Fitting a helical minibinder to a single-stranded DNA-binding protein

A binder for this site on the single-stranded DNA-binding protein from Clostridium faced a mixed surface, with aromatic rings lying among charged and polar groups on strands and loops. Covering nonpolar atoms is generally favorable, but a polar group stripped of water needs a new partner. All structures and binding changes described here were computed, and none was measured.

Target sequence: MNNVSLIGRITRDLELKDFNDGKGFYTKFTLAINRIQRKDSQPEADFINVLVWNTLAETMCKYLGKGSQIGLTGRLCSSSYIDKDGNKKYSMEVVAEDFKFLDKKKEIV

The 84-residue starting binder: NKEERKKARAKELLEEFLFWANKELEKGYSPKLERTAKEIVHVLDEGDSLEAMMAAMKKIVRTHKHNKDPTAQRIMKEMKEVLQ

Here is the predicted structure of the unmutated complex.
Amino acid sequence: MNNVSLIGRITRDLELKDFNDGKGFYTKFTLAINRIQRKDSQPEADFINVLVWNTLAETMCKYLGKGSQIGLTGRLCSSSYIDKDGNKKYSMEVVAEDFKFLDKKKEIV
Amino acid sequence: NKEERKKARAKELLEEFLFWANKELEKGYSPKLERTAKEIVHVLDEGDSLEAMMAAMKKIVRTHKHNKDPTAQRIMKEMKEVLQ
Repeated sequence: MNNVSLIGRITRDLELKDFNDGKGFYTKFTLAINRIQRKDSQPEADFINVLVWNTLAETMCKYLGKGSQIGLTGRLCSSSYIDKDGNKKYSMEVVAEDFKFLDKKKEIV
Repeated sequence: NKEERKKARAKELLEEFLFWANKELEKGYSPKLERTAKEIVHVLDEGDSLEAMMAAMKKIVRTHKHNKDPTAQRIMKEMKEVLQ
């Protein structure tokens, strides 16, 4: 059983990347998830890396950007690779399955 | 030059395997394939490091050697040729 549900804020503008001569797409971003804290504590957030494939990536890049608040469901996936310095790197990302907008509606002001 | 052609070929093969893996993942969840697909993205995002791409191809060939899909087998055979 591997299932993740997150509510958080996108920390940078999204970039849609293509591969295999434009046949596939992905985007990666970091989601900031604020912990519930009293006002007297320092701001704390968890930063979760997210990977999104294909049609979902296209949709997210079209409608979301830095500062967007979303609900996200997916799976947690670990990986390892060799970086350009020859060091083995380990990473943990959520592979997204679905999302929902959580930004507030336009205000009457 | 020869290194640039080898780098371009490695990138091409990694992207082909990524696309194949994505199509297979649409048919059903495979943790092993999903991990491989994510690792390819990391390597591609690290820039054009031939060393990183060669390491990724070695791992793919080893990890998926028993996969009988004809497309996967073709791509891995071509990866082995670059790795020689």

Each design was made from the best one so far, called the reference.

The first design carried E15M/K38Y. In helix 1, binder Glu15 had touched target Phe19 and Asn20. In helix 2, Lys38 had lain against target Leu51 and Cys77, with hydrogen bonds to Cys77 and Ser79 and a salt bridge to Glu93. For this pair, predicted binding was lower. No reliable pose emerged, so lost polar bonds were only a possible cause, and neither mutation was kept.

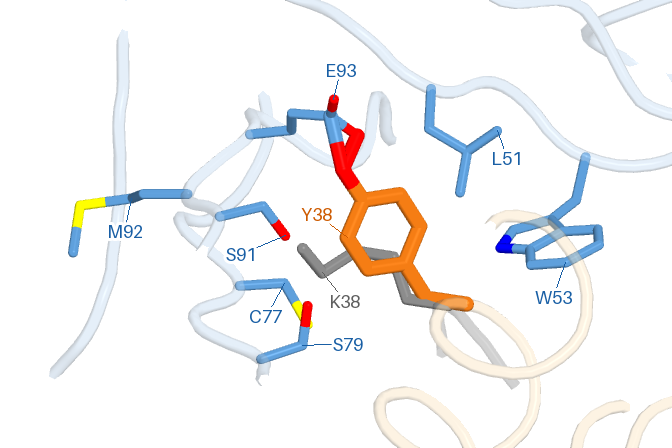
K38Y is shown with the old side chain gray, the new one orange, and target residues including Leu51, Cys77 and Glu93 blue. Dashes in these pictures mark polar contacts in a single prediction; only those that persist from model to model count as bonds in the text.

V41S changed a helix 2 valine that had rested on target Tyr26 and Trp53. The modelled interaction was severely undermined, and the starting binder remained the reference. The variant could not be placed with confidence, though this version of the interface may have depended on the valine's nonpolar contact.

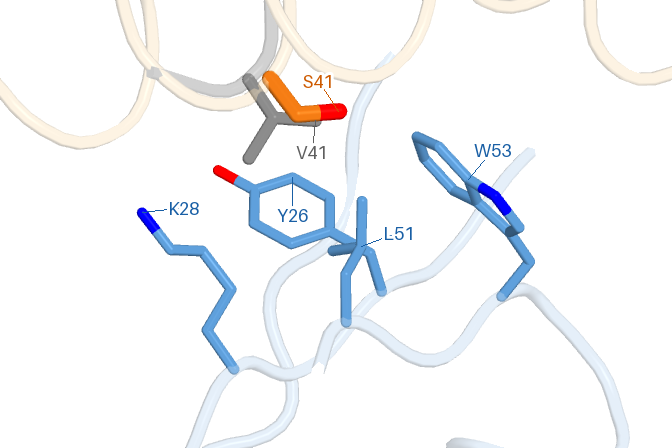
V41S is laid onto the earlier pose beside target Tyr26, Lys28, Leu51 and Trp53.

A52P replaced a helix 3 alanine that had only grazed target Ile82 and Asp83. In predicted binding, this variant outperformed the reference and took its place. Proline packed against both residues and target Lys84, suggesting that its ring filled spare space. Binder Glu46 also traded a hydrogen bond to target Tyr81 for one to the Lys84 backbone.

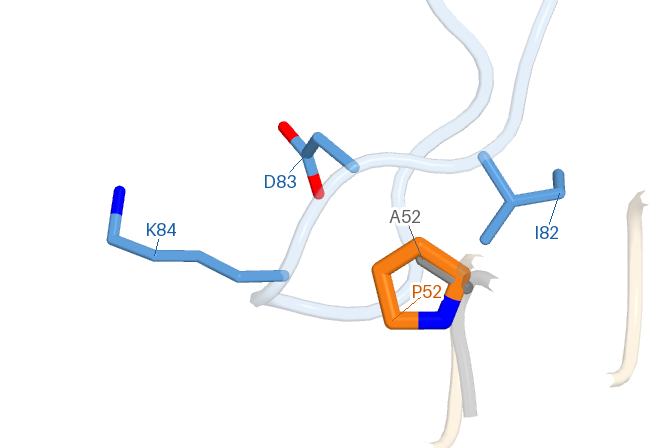
A52P is shown with target Ile82, Asp83 and Lys84.

F19N/K38V altered binder Phe19, which had touched the target's Phe19, Asn20 and Lys23, and binder Lys38, with its polar bonds to target Cys77, Ser79, Ser91 and Glu93. Placed in the reference, the pair shifted computed binding very favorably, and both were carried forward. Asn19 touched only target Asn20, while Val38 kept the packing on target Leu51, Cys77 and Glu93 without those bonds. Valine may have been cheaper to bury than lysine, but this design could not separate the two mutations.

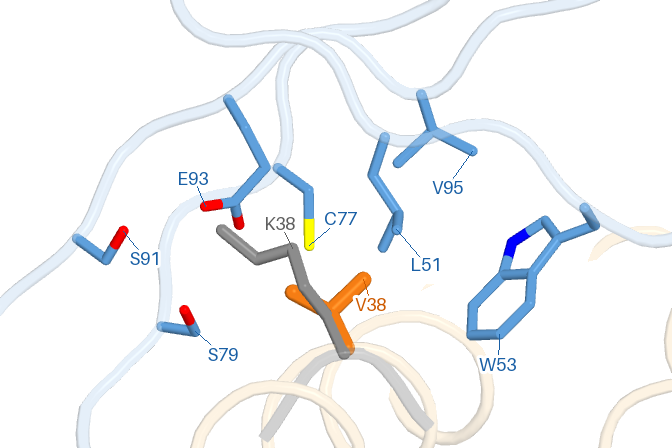
K38V is shown among target residues including Leu51, Cys77 and Glu93.

E51R/P52S changed neighbors in helix 3. Glu51 had skimmed target Ile82 and Gly86, and Pro52 had covered target Ile82 through Lys84. Binding was expected to be on par with the reference, which stayed. Arg51 formed hydrogen bonds to the target backbone at Lys84 and Asp85, and Ser52 did so from Ile82 through Lys84. The new bonds perhaps only repaid the displaced water and lost proline packing.

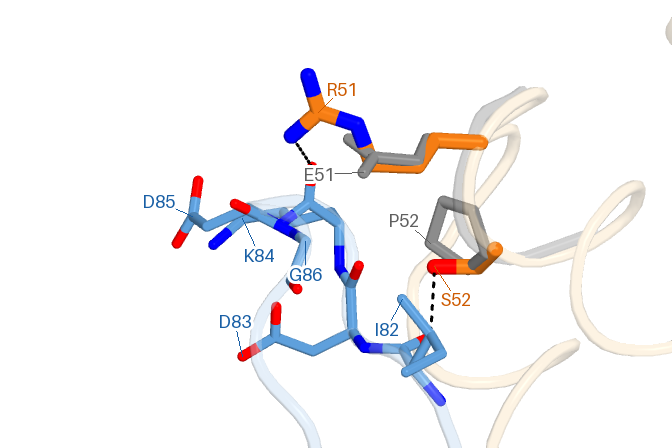
E51R/P52S is shown along target Ile82 through Gly86.

E12K reversed a helix 1 charge that had no stable target partner. Once it was introduced, the binder was predicted to be neither tighter nor weaker, and the mutation was set aside. The lysine found no lasting partner either, which probably explained the indifference.

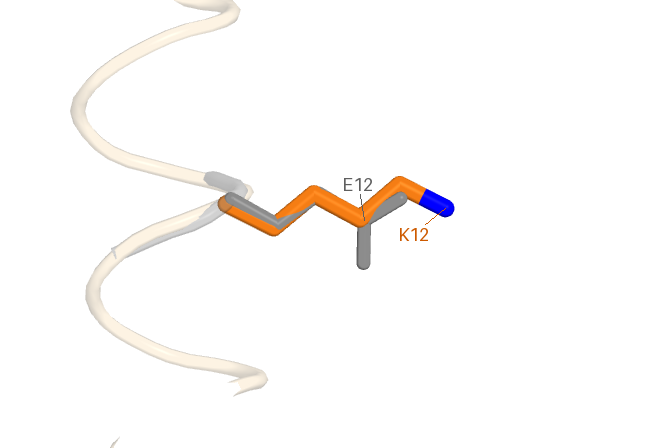
E12K is shown with no target residue near enough to draw.

E34Y/R35M/E46R recast helix 2. Glu34 had formed a salt bridge with target Arg75, while Arg35 and Glu46 had bonded to the target backbone at Ser78 and Lys84, respectively. For this combination, predicted binding was far lower, and it was dropped. All three links vanished, although Tyr34 and Met35 still touched target Val95 and Ser79, and Arg46 bonded to target Tyr81. The lost links were a likely cause, but no single mutation could be blamed.

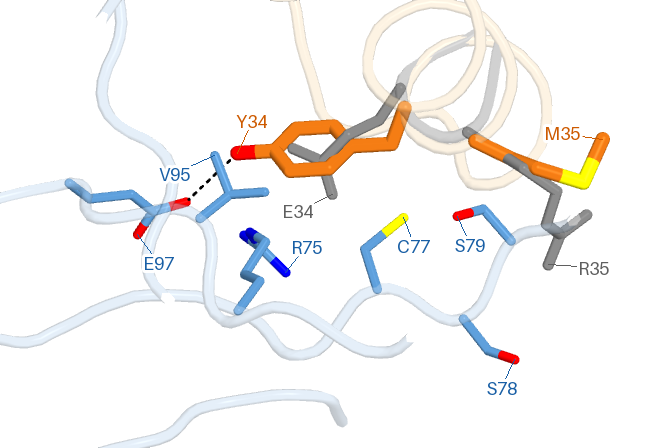
E34Y/R35M is shown near target Arg75, Ser78, Ser79 and Val95.

In L18M/E39D/D45E, the original Leu18 had touched target Phe19 and Trp53, Glu39 had met target Ser79 and Ser80, and Asp45 had paired with target Lys17 and Lys28. The computed interaction was essentially undisturbed, and the reference stood. Met18 kept both aromatic contacts, Asp39 kept a hydrogen bond to the target Ser80 backbone, and Glu45 kept the Lys28 salt bridge but lost the other. Similar chemistry apparently preserved enough of the interface.

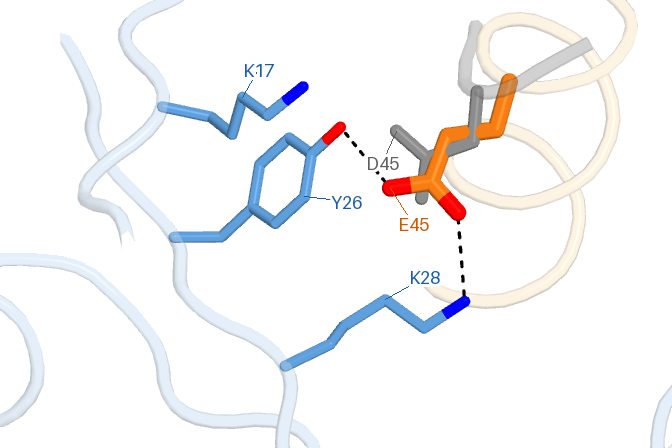
D45E is shown with target Lys17, Tyr26 and Lys28.

E12K/N22L/V41S changed the unpartnered Glu12, the helix 1 Asn22 that had touched target Trp53 and bonded to Asn54, and the Val41 that had met target Tyr26, Lys28 and Trp53. The variant's modelled binding surpassed that of the reference, and all three were carried forward. Lys12 now paired with target Asp21, Leu22 lay on target Phe19 and Trp53, and Ser41 kept both aromatic contacts while hydrogen bonding to target Lys28. Since E12K alone had been neutral and V41S very harmful in earlier backgrounds, context evidently mattered. Leucine may have supplied nonpolar contact that serine gave up, but its contribution was not isolated.

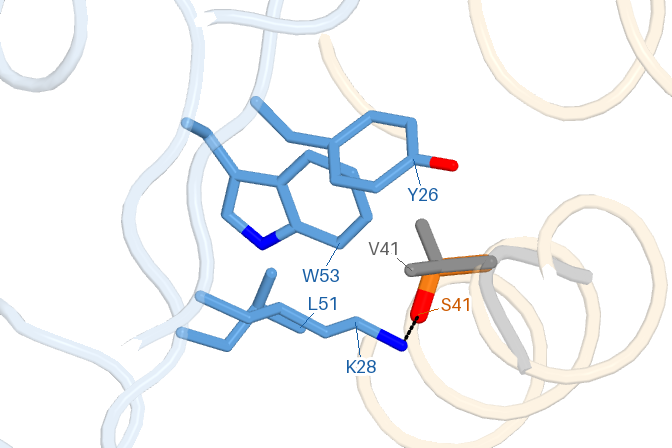
V41S is shown beside target Tyr26, Lys28, Leu51 and Trp53.

H42F/E51I removed a helix 2 histidine hydrogen bonded to target Lys28, Ser91 and Glu93, and a glutamate now resting on target Ile82. Placed in the reference, the pair left predicted binding about where it was and was not retained. Phe42 packed against the histidine's former partners, while Ile51 made only glancing contacts. Ring packing may have offset the missing hydrogen bonds.

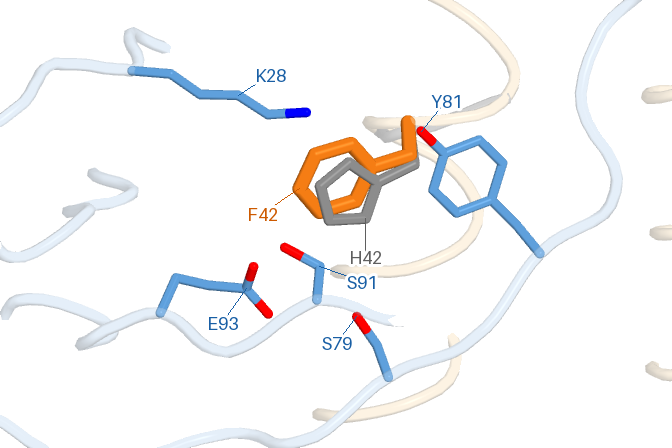
H42F is shown with target Lys28, Ser79, Tyr81, Ser91 and Glu93.

E46D shortened a helix 2 acid that had touched target Tyr81 and Asp83 and bonded to the Lys84 backbone. The variant was expected to bind about as well as the reference, which was kept. Aspartate moved its packing to target Lys84 and preserved the backbone bond, so either length seemed adequate.

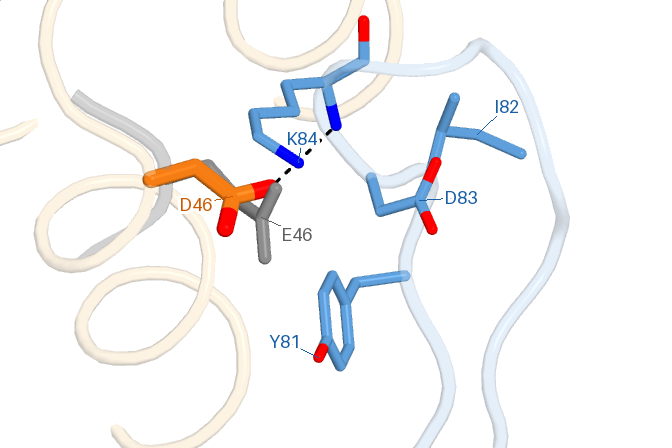
E46D is shown along target Tyr81 through Lys84.

N19F restored the starting residue in helix 1, where asparagine had touched only target Asn20. With it, the binder became neither tighter nor weaker in the prediction, and Asn19 stayed. The ring regained target Phe19 and Lys23 to no evident benefit, which pointed to K38V as the likelier source of the large F19N/K38V gain.

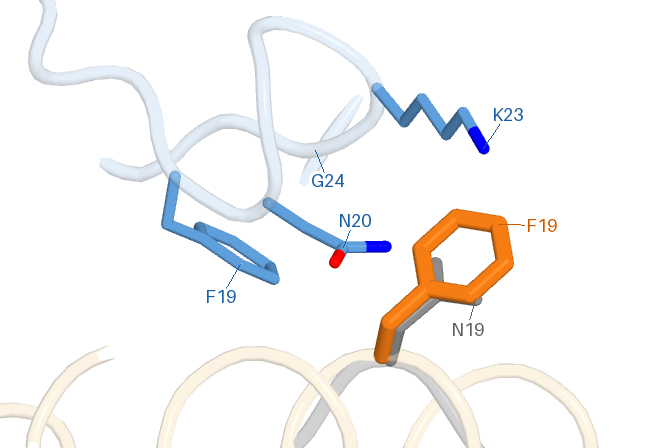
Binder mutation N19F is shown with target Phe19, Asn20, Lys23 and Gly24.

V38R replaced the valine seated on target Leu51, Cys77 and Glu93. For this mutation, computed binding was lower, and valine remained. Arginine made a salt bridge to target Glu93 and a hydrogen bond to the Ser78 backbone, but binder Glu34, Arg35 and His42 each lost a packing contact. A long, charged side chain here probably cost more in crowding and dehydration than its bonds returned.

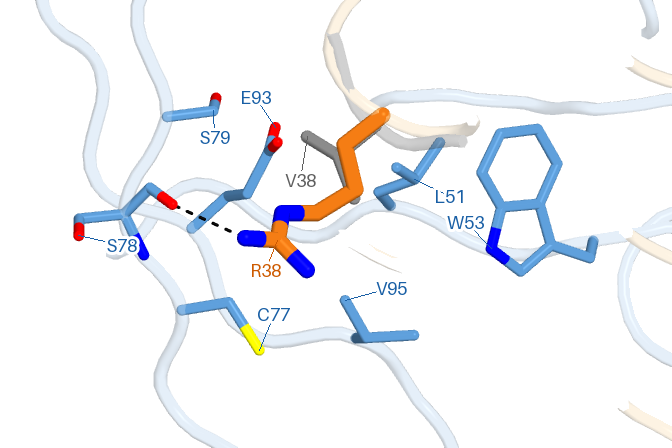
V38R is shown among target residues including Leu51, Cys77, Ser78 and Glu93.

E15S/E51Q/A55Y altered Glu15, which had touched target Phe19 and bonded to the Asn20 backbone, and two helix 3 residues lying on target Ile82. The predicted interaction was largely undisturbed, leaving the reference in place. Ser15 bonded to the backbone of target Phe19 instead, and Gln51 and Tyr55 both stayed on Ile82. These positions appeared to accept quite different side chains.

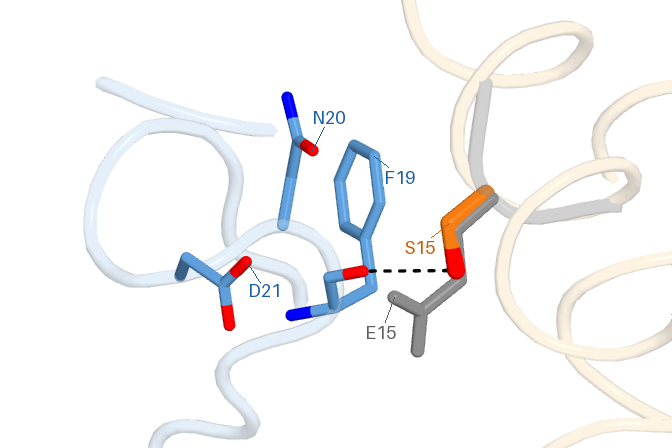
E15S is shown with target Phe19, Asn20 and Asp21.

K12M/E16Q/L18F fell within helix 1, where Lys12 had paired with target Asp21, Glu16 had brushed target Asn20, and Leu18 had touched target Phe19 and Trp53. In modelled binding, the variant underperformed the reference and was discarded. Neither Met12 nor Gln16 held a target contact. Phe18 additionally reached target Tyr26, while binder Leu22 left target Phe19 for Gly24 and Asn54. The lost salt bridge or rearrangement around the larger ring could have been responsible.

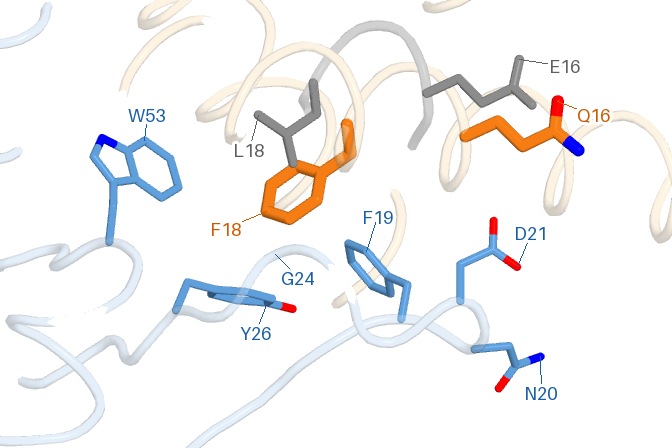
E16Q/L18F is shown near target Phe19, Asn20, Tyr26 and Trp53.

E51F replaced the helix 3 glutamate that had rested on target Ile82. Placed in the reference, it left expected binding roughly unchanged and was not adopted. The ring touched target Gly86 as well as Ile82, perhaps too peripherally to matter.

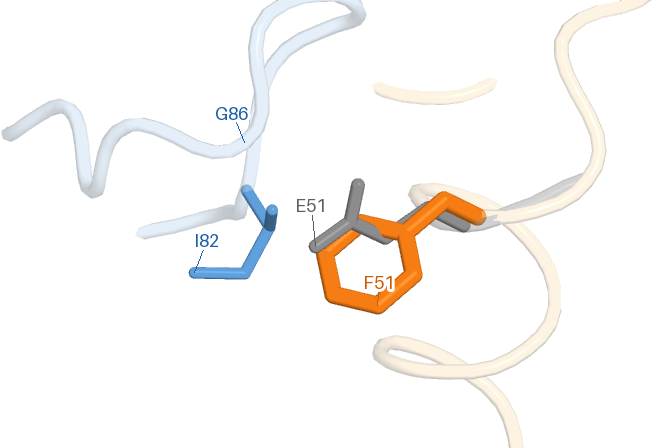
E51F is shown with target Ile82 and Gly86.

The best design overall therefore carried E12K/F19N/N22L/K38V/V41S/A52P. Its interface was modelled with confidence, and its predicted binding was far better than at the start.

Final sequence: NKEERKKARAKKLLEEFLNWALKELEKGYSPKLERTAVEISHVLDEGDSLEPMMAAMKKIVRTHKHNKDPTAQRIMKEMKEVLQ

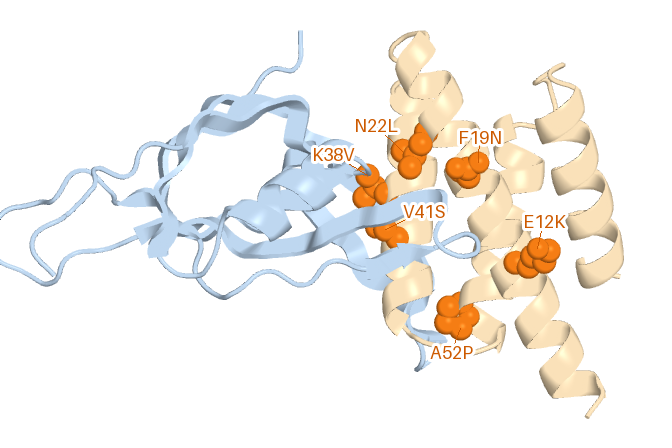
The whole final complex is shown with the target pale blue, the binder pale orange and the mutated side chains as orange spheres.

The predictions favored a binder with a compact nonpolar residue at position 38, against target Leu51 and Cys77, and aliphatic side chains at 18 and 22, over target Phe19 and Trp53. Proline suited position 52, beside target Ile82 through Lys84. Around this packing, the favored binder matched Lys12 to target Asp21, Glu34 to target Arg75, and Asp45 to target Lys17 and Lys28, with either acid serving at 46. Serine at 41 was favored only in a design that also gained Lys12 and Leu22, whereas binder positions 19 and 51 tolerated varied chemistry.

The predictions argued against arginine at 38, and less certainly tyrosine, and against removing Val41 from the starting interface without other changes. They also disfavored replacing Glu34, Arg35 and Glu46 together, or losing Lys12 while enlarging Leu18. Extra hydrogen bonds or larger rings did not by themselves ensure better predicted binding.